Engineer: The target is a virion structural protein from a virus, possibly just one domain of it: MATRPNIKLLKGVDNNVYALLNAQTGYPAVTVGAALRIQNKGGPDVYIQEGLASIEVNGGTTLTTNKQACTKSDAVGVIATCINNTIINVEVI

The starting nanobody, numbered sequentially along its chain, is: QVQLVESGGGLVQAGGSLRLSCAASGSISSAKQVGWYRQAPGKQRELVAAIYSNGRIDYADSVKGRFTLSRDNAKNTVYLQMNSLKPEDTAVYYCNVYDRGNYWGQGTQVTVSS

Predicted starting complex, target first:
Amino acid sequence: MATRPNIKLLKGVDNNVYALLNAQTGYPAVTVGAALRIQNKGGPDVYIQEGLASIEVNGGTTLTTNKQACTKSDAVGVIATCINNTIINVEVI
Amino acid sequence: QVQLVESGGGLVQAGGSLRLSCAASGSISSAKQVGWYRQAPGKQRELVAAIYSNGRIDYADSVKGRFTLSRDNAKNTVYLQMNSLKPEDTAVYYCNVYDRGNYWGQGTQVTVSS
Repeated sequence: MATRPNIKLLKGVDNNVYALLNAQTGYPAVTVGAALRIQNKGGPDVYIQEGLASIEVNGGTTLTTNKQACTKSDAVGVIATCINNTIINVEVI
Repeated sequence: QVQLVESGGGLVQAGGSLRLSCAASGSISSAKQVGWYRQAPGKQRELVAAIYSNGRIDYADSVKGRFTLSRDNAKNTVYLQMNSLKPEDTAVYYCNVYDRGNYWGQGTQVTVSS
């Protein structure tokens, strides 16, 4: 069984993590609000924040390369940003 | 940039129905997410219904069986049919398109009186 593929993050936009997961063909649906483990698989820093609001300058949790963070259950959304295109891996916990 | 214009909101008695429409200024057929969120006073904006680029459709548990999301790609329009409305459904409803960015409408008020 294949693991869930990495998600591409586009620079300069609010990447909607639940939407990106649910758009993956051939993988199980992810309930909005499910707790997620997010790992930065690329070189550029990734900034994550629960909710649907844009991450302000210097906001969010910073994930440097290979670092990970977990979201809480019941988040209404998860936003990820980056200053250069990169990738993350996401696991439902 | 995609512009979104909602219509169809209003005041309705409990048990009634409303149909919300959202007209997009451009194609929504390849968007990663198209759908509706709502925000009640004092609460965070929450997902109501979404259709994803792979055809998957998702509903909040609180609206399953009562609300139906559909879209008409030729008209670049998405619809939310809301049946069996409850006072708890009172909120501002926002159309949403997620593609390269997140796009939101101005919102339409739905008020359900008991």

Analyst: All the structures and binding effects discussed here are computed rather than measured.

Engineer: What does p.Arg56Ser do in the binder's CDR2?

Analyst: Predicted affinity decreases. Arg56 hydrogen-bonds to the backbone of target Asn22 and Tyr27 and lies against Ala29, whereas serine only grazes Asn22 and Ala29. Binder Gln33 and Asn54 gain hydrogen bonds, but arginine's reach seems to be worth more, despite the like charge of target Arg4 nearby.

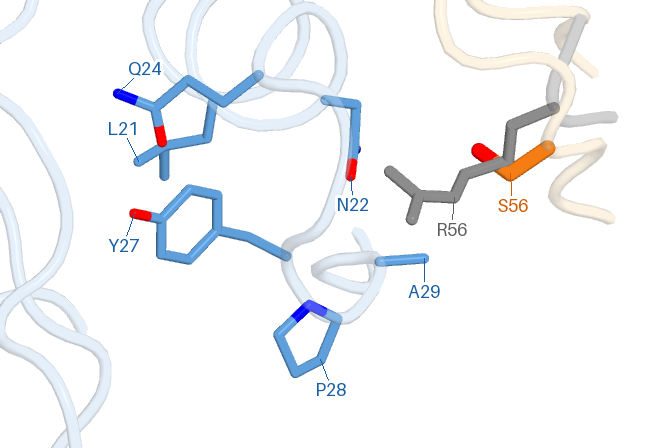
The p.Arg56Ser change near target Asn22, Tyr27 and Ala29, with the old side chain gray, the new one orange and target residues blue. Only one of the repeated predictions is pictured each time, with dashes for its possible hydrogen bonds; the discussion ignores those that don't recur across predictions.

Engineer: What about p.Tyr52His/p.Tyr98Gly, in CDR2 and CDR3?

Analyst: The pair is predicted to destabilize the complex greatly. In the parent, Tyr52 rests on target Ala19 and Asn22, while Tyr98 covers Asn15, Asn16, Ala19 and Leu20. The new design has no reliable docking position. Losing aromatic surface against the target's short helix is a plausible cause, but the two changes can't be separated.

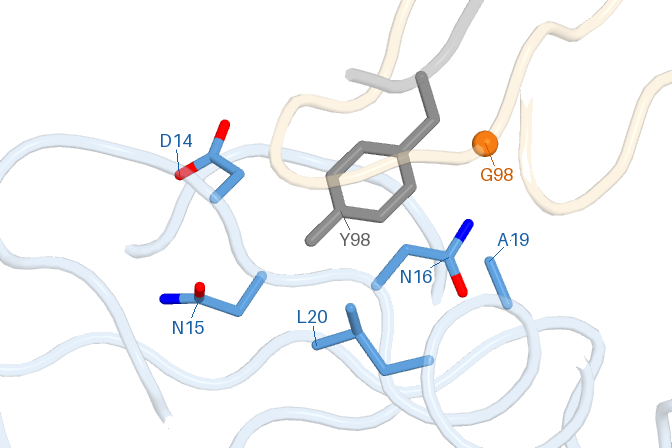
The p.Tyr98Gly change beside target Asn15, Asn16, Ala19 and Leu20.

Engineer: And p.Tyr52Ser/p.Arg100Lys?

Analyst: Predicted affinity drops sharply, and the binding mode is again uncertain. Serine lacks the ring that meets target Ala19 and Asn22. Lysine keeps the charge of CDR3's Arg100, which touches target Leu10, but alters its shape. The first change is chemically more drastic, though either could contribute.

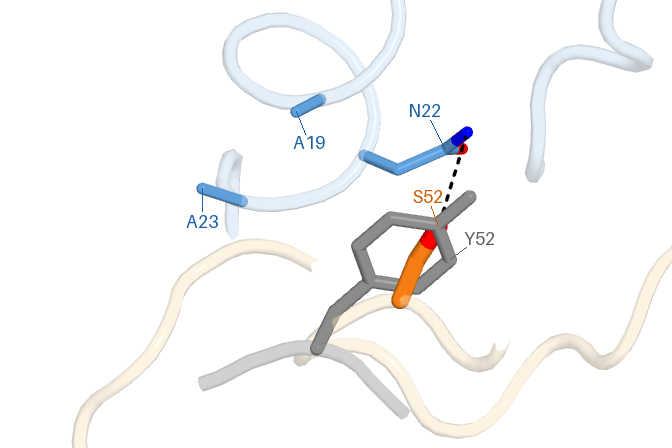
The p.Tyr52Ser change beside target Ala19, Asn22 and Ala23.

Engineer: How does p.Tyr98Pro fare alone?

Analyst: It is computed to be highly unfavorable, with no dependable model of the complex. Proline can't reproduce tyrosine's broad contact with target Asn15, Asn16, Ala19 and Leu20, or its hydrogen bond to the Asn16 backbone. It also restricts the binder's backbone and may distort CDR3.

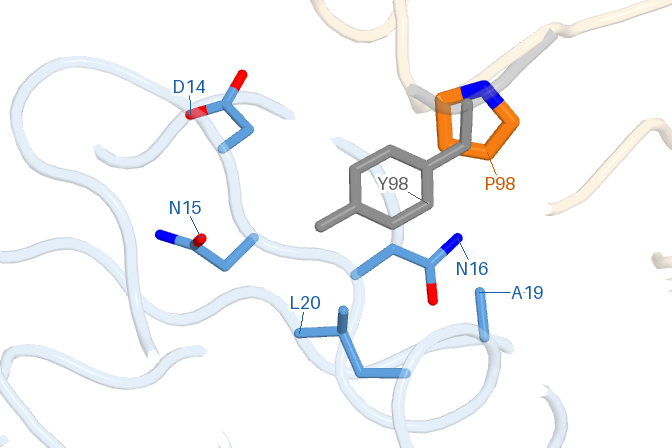
The p.Tyr98Pro variant laid onto the parent's pose, near target Asn16, Ala19 and Leu20.

Engineer: Further along CDR3, what happens with p.Asn102Tyr?

Analyst: A large decrease in affinity is predicted. Asn102 only brushes target Asp14, Asn16 and Ile79, and the tyrosine design can't be placed with confidence. The ring may be too bulky there, but those light contacts don't explain so large an effect.

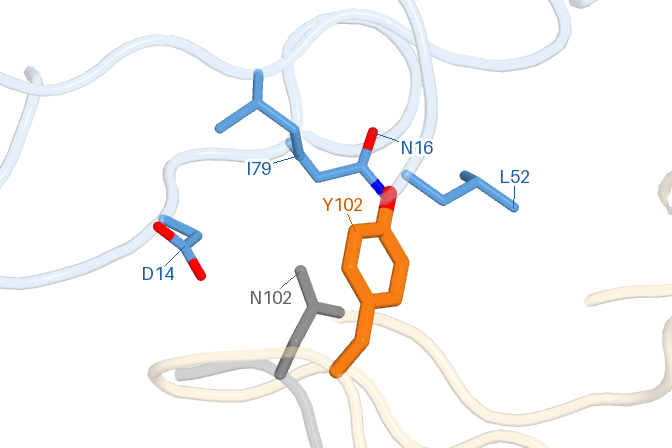
The p.Asn102Tyr change near target Asp14, Asn16 and Ile79.

Engineer: What comes of p.Lys32Tyr/p.Asp99Ser, in CDR1 and CDR3?

Analyst: Together they are predicted to stabilize the complex greatly, and this design becomes the parent. Tyr32 lies against target Leu20 as lysine did, and its ring probably suits that hydrophobic side chain better. Asp99 had no steady contact, and Ser99 just skims target Leu10. Hydrogen bonds also appear from binder Tyr37 to target Asn16, from Tyr98 to Asn15, and from Asn102 to the Asp14 backbone. The credit belongs to the pair.

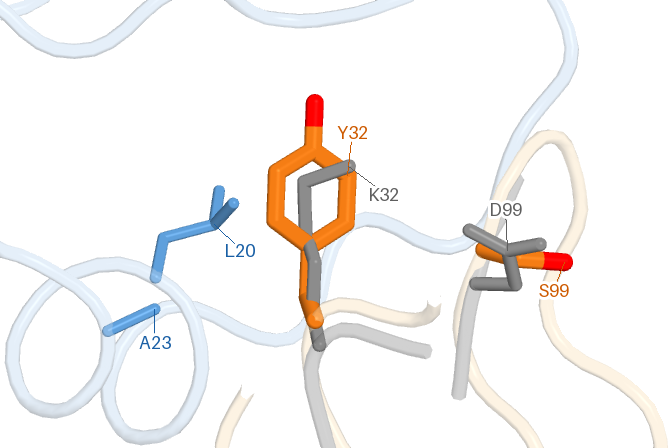
The p.Lys32Tyr/p.Asp99Ser design, with target Leu20 and Ala23.

Engineer: On that parent, what does p.Gln33Ser/p.Asn102Arg do?

Analyst: Predicted affinity falls steeply. CDR1's Gln33 sits against target Ala19, and Asn102 now touches Asp14 and bonds to its backbone. Serine may be too short and arginine too long to do the same, but with no trustworthy arrangement for this design, neither can be singled out.

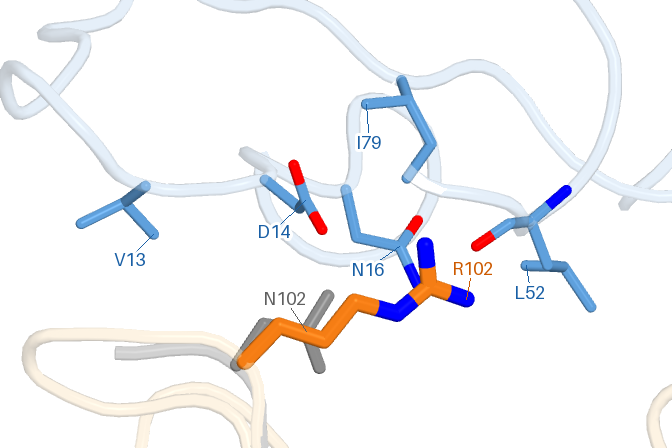
The p.Asn102Arg change laid onto the parent's pose, near target Val13, Asp14 and Asn16.

Engineer: What about p.Tyr32Arg/p.Ser53Val, in CDR1 and CDR2?

Analyst: That combination is computed to be strongly unfavorable. Arg32 keeps the contact with target Leu20 and adds Leu10, while Val53, like serine, hardly meets Ala23. However, hydrogen bonds vanish from binder Tyr37 to target Asn16, from Asn54 to the Gln24 backbone, and from Tyr98 to Asn15. Either change might unsettle the fit.

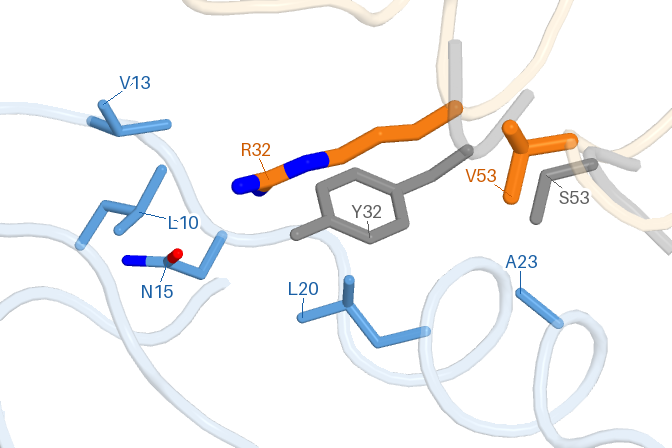
The p.Tyr32Arg/p.Ser53Val design, with target Leu10, Leu20 and Ala23.

Engineer: And p.Ser53Ile by itself?

Analyst: It is predicted to destabilize the complex severely. Isoleucine makes the same marginal contact with target Ala23, yet binder Asn54 loses its bond to the Gln24 backbone and Asn102 its close fit against Asp14. The Asn54 bond also disappears in the valine design, so a branched side chain at 53 may shift CDR2.

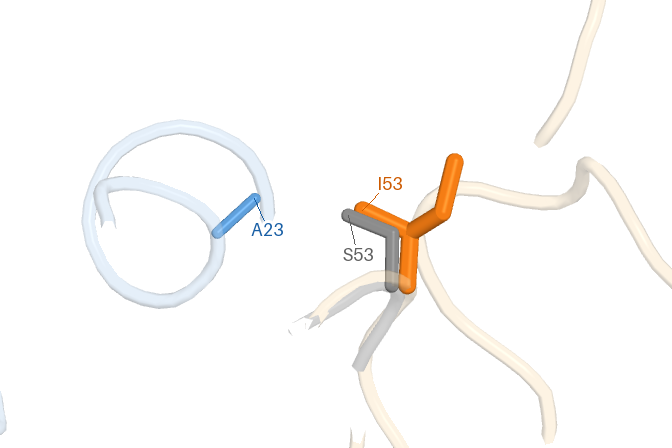
The p.Ser53Ile change beside target Ala23.

Engineer: How does p.Asn102Tyr behave on the current parent?

Analyst: Predicted affinity decreases greatly here too. Tyrosine gives up asparagine's hold on target Asp14, instead touching and hydrogen-bonding to Asn16. Meanwhile, binder Tyr37 loses its own bond to Asn16, and Asn54 its bond to the Gln24 backbone. The new interaction seems to displace more useful ones.

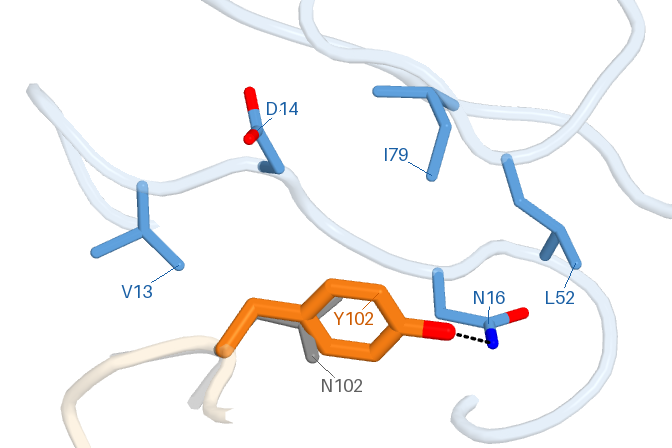
The p.Asn102Tyr change on the current parent, near target Asp14 and Asn16.

Engineer: What is the effect of p.Tyr98Phe?

Analyst: Predicted affinity increases, and this design is the new parent. Phenylalanine keeps the ring against target Asn15, Asn16, Ala19 and Leu20, giving up only the hydrogen bond to Asn15. The ring therefore appears to be what matters. A partly buried hydroxyl can cost more to strip of water than its bond repays, which may apply here.

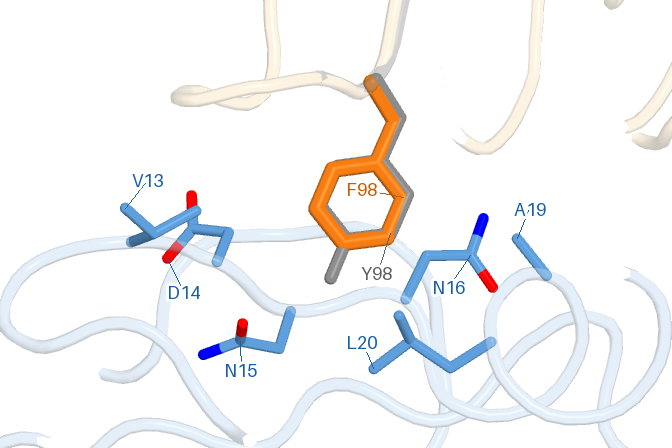
The p.Tyr98Phe change among target Asn15, Asn16, Ala19 and Leu20.

Engineer: What does p.Asn102Asp do?

Analyst: The change is computed to be unfavorable. Aspartate loses the hydrogen bond to the backbone of target Asp14 and only grazes Val13 and Asp14. It matches asparagine in size, but lacks the amide's hydrogen-bond donor and brings negative charge toward an acidic residue, either of which could matter.

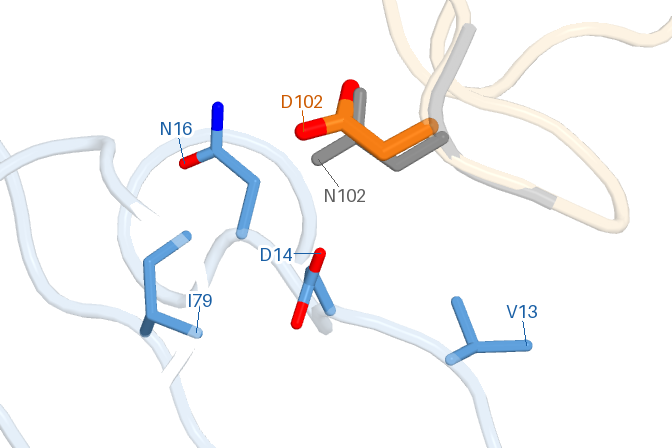
The p.Asn102Asp change near target Val13 and Asp14.

Engineer: Back in CDR2, what about p.Asn54Tyr?

Analyst: It is predicted to destabilize the complex. Asn54 bonds to the backbone of target Asn22, Ala23 and Gln24. Tyrosine keeps only the Asn22 bond, while resting on Ala23 and Thr25. Binder Tyr32 gains contact with Ala23 and Arg56 a bond to Asn22, but Tyr52 slips off Ala19 and Ala23, and Arg56 loses the Tyr27 backbone. The compact amide seems better matched to the end of this helix.

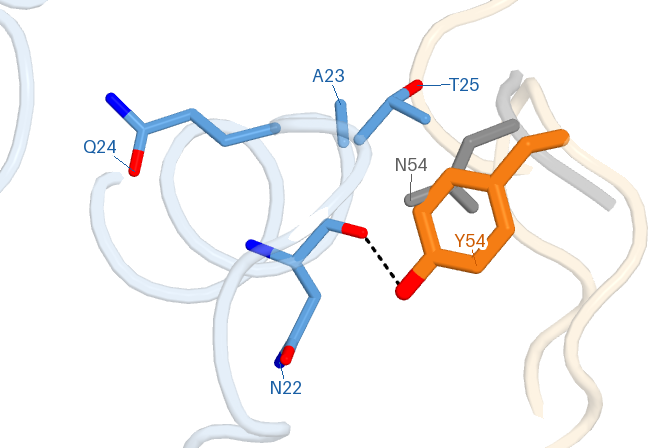
The p.Asn54Tyr change beside target Asn22, Ala23, Gln24 and Thr25.

Engineer: And p.Asn102Glu?

Analyst: Predicted affinity goes down by a large margin. Glutamate still touches target Asp14, but replaces the backbone hydrogen bond with a close approach of like charges. Binder Tyr37 also loses its bond to Asn16. Repulsion and extra length probably both hurt.

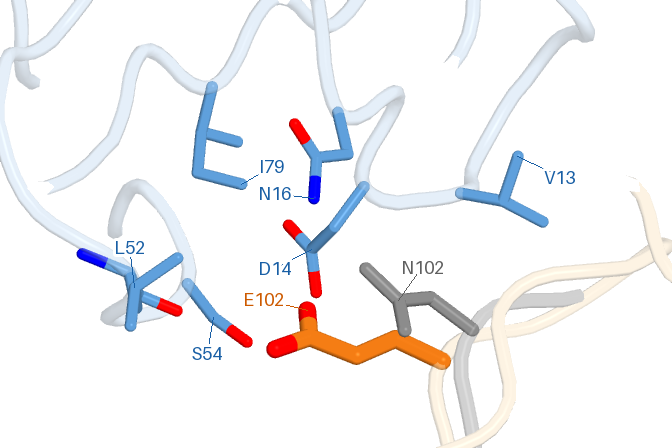
The p.Asn102Glu change near target Asp14 and Asn16.

Engineer: How does p.Ser53Asn/p.Ser99Asp, which restores the original residue at 99, turn out?

Analyst: The pair is computed to be unfavorable. Before and after, binder position 53 barely reaches target Ala23 and position 99 barely reaches Leu10, so the contacts offer no explanation. Loop shape or the restored charge could be involved, and Ser99's own contribution remains unresolved.

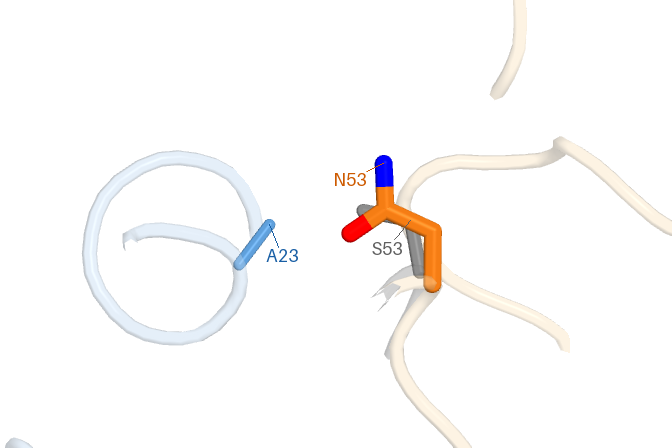
The p.Ser53Asn change beside target Ala23.

Engineer: What happens with p.Arg100Phe?

Analyst: Predicted affinity is essentially unchanged, and the parent stays. Arginine and phenylalanine both make only glancing contact with target Leu10 and Val13. Swapping a charge for a ring with so little effect suggests that this side chain is peripheral.

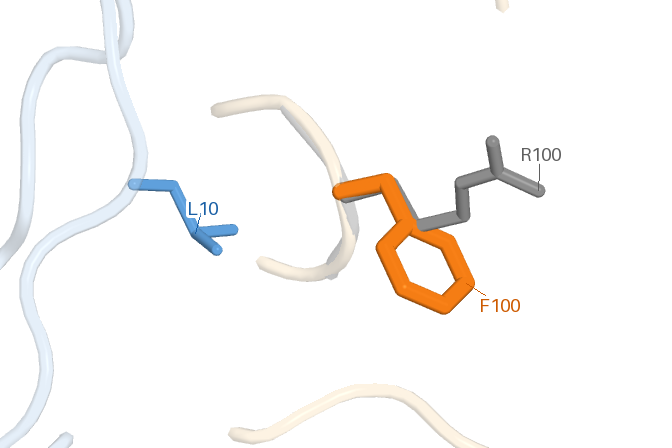
The p.Arg100Phe change near target Leu10.

Engineer: Which design is best overall?

Analyst: The one carrying p.Lys32Tyr/p.Tyr98Phe/p.Asp99Ser, which has a confidently modelled interface and far higher predicted affinity than the start. Its sequence is: QVQLVESGGGLVQAGGSLRLSCAASGSISSAYQVGWYRQAPGKQRELVAAIYSNGRIDYADSVKGRFTLSRDNAKNTVYLQMNSLKPEDTAVYYCNVFSRGNYWGQGTQVTVSS

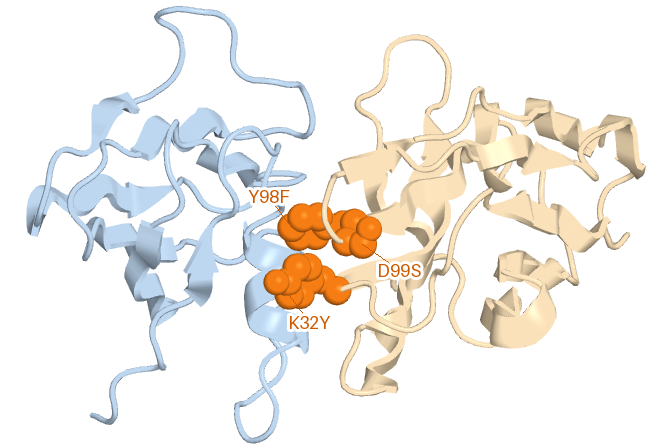
The whole final complex, with the target pale blue, the binder pale orange and the side chains that differ from the start as orange spheres.

Engineer: So what does this target want from a binder?

Analyst: The predictions favor aromatic rings around the target's short helix. Binder position 98 covers Asn15, Asn16, Ala19 and Leu20, with phenylalanine preferred to tyrosine. Tyr32 meets Leu20, Tyr52 lies over Ala19, Asn22 and Ala23, and Gln33 adds contact with Ala19. The evidence for 32, 33 and 52, as for Ser99, comes only from paired changes.

On either side of the helix, they favor hydrogen bonds to the target's backbone: a small, neutral asparagine at 102 for Asp14, another at 54 for Asn22 through Gln24, and a long arginine at 56 for Asn22 and Tyr27. In the binder's framework, Tyr37 bonds to target Asn16, Tyr37 and Arg45 meet Leu52, and Gln44 meets Val76, although no design changes those residues.

Position 100 looks tolerant, while 53 is best left as serine despite its minimal contact. The predictions argue against proline at 98, bulk or negative charge at 102, a large ring at 54, a short side chain at 56 and a branched hydrophobic one at 53.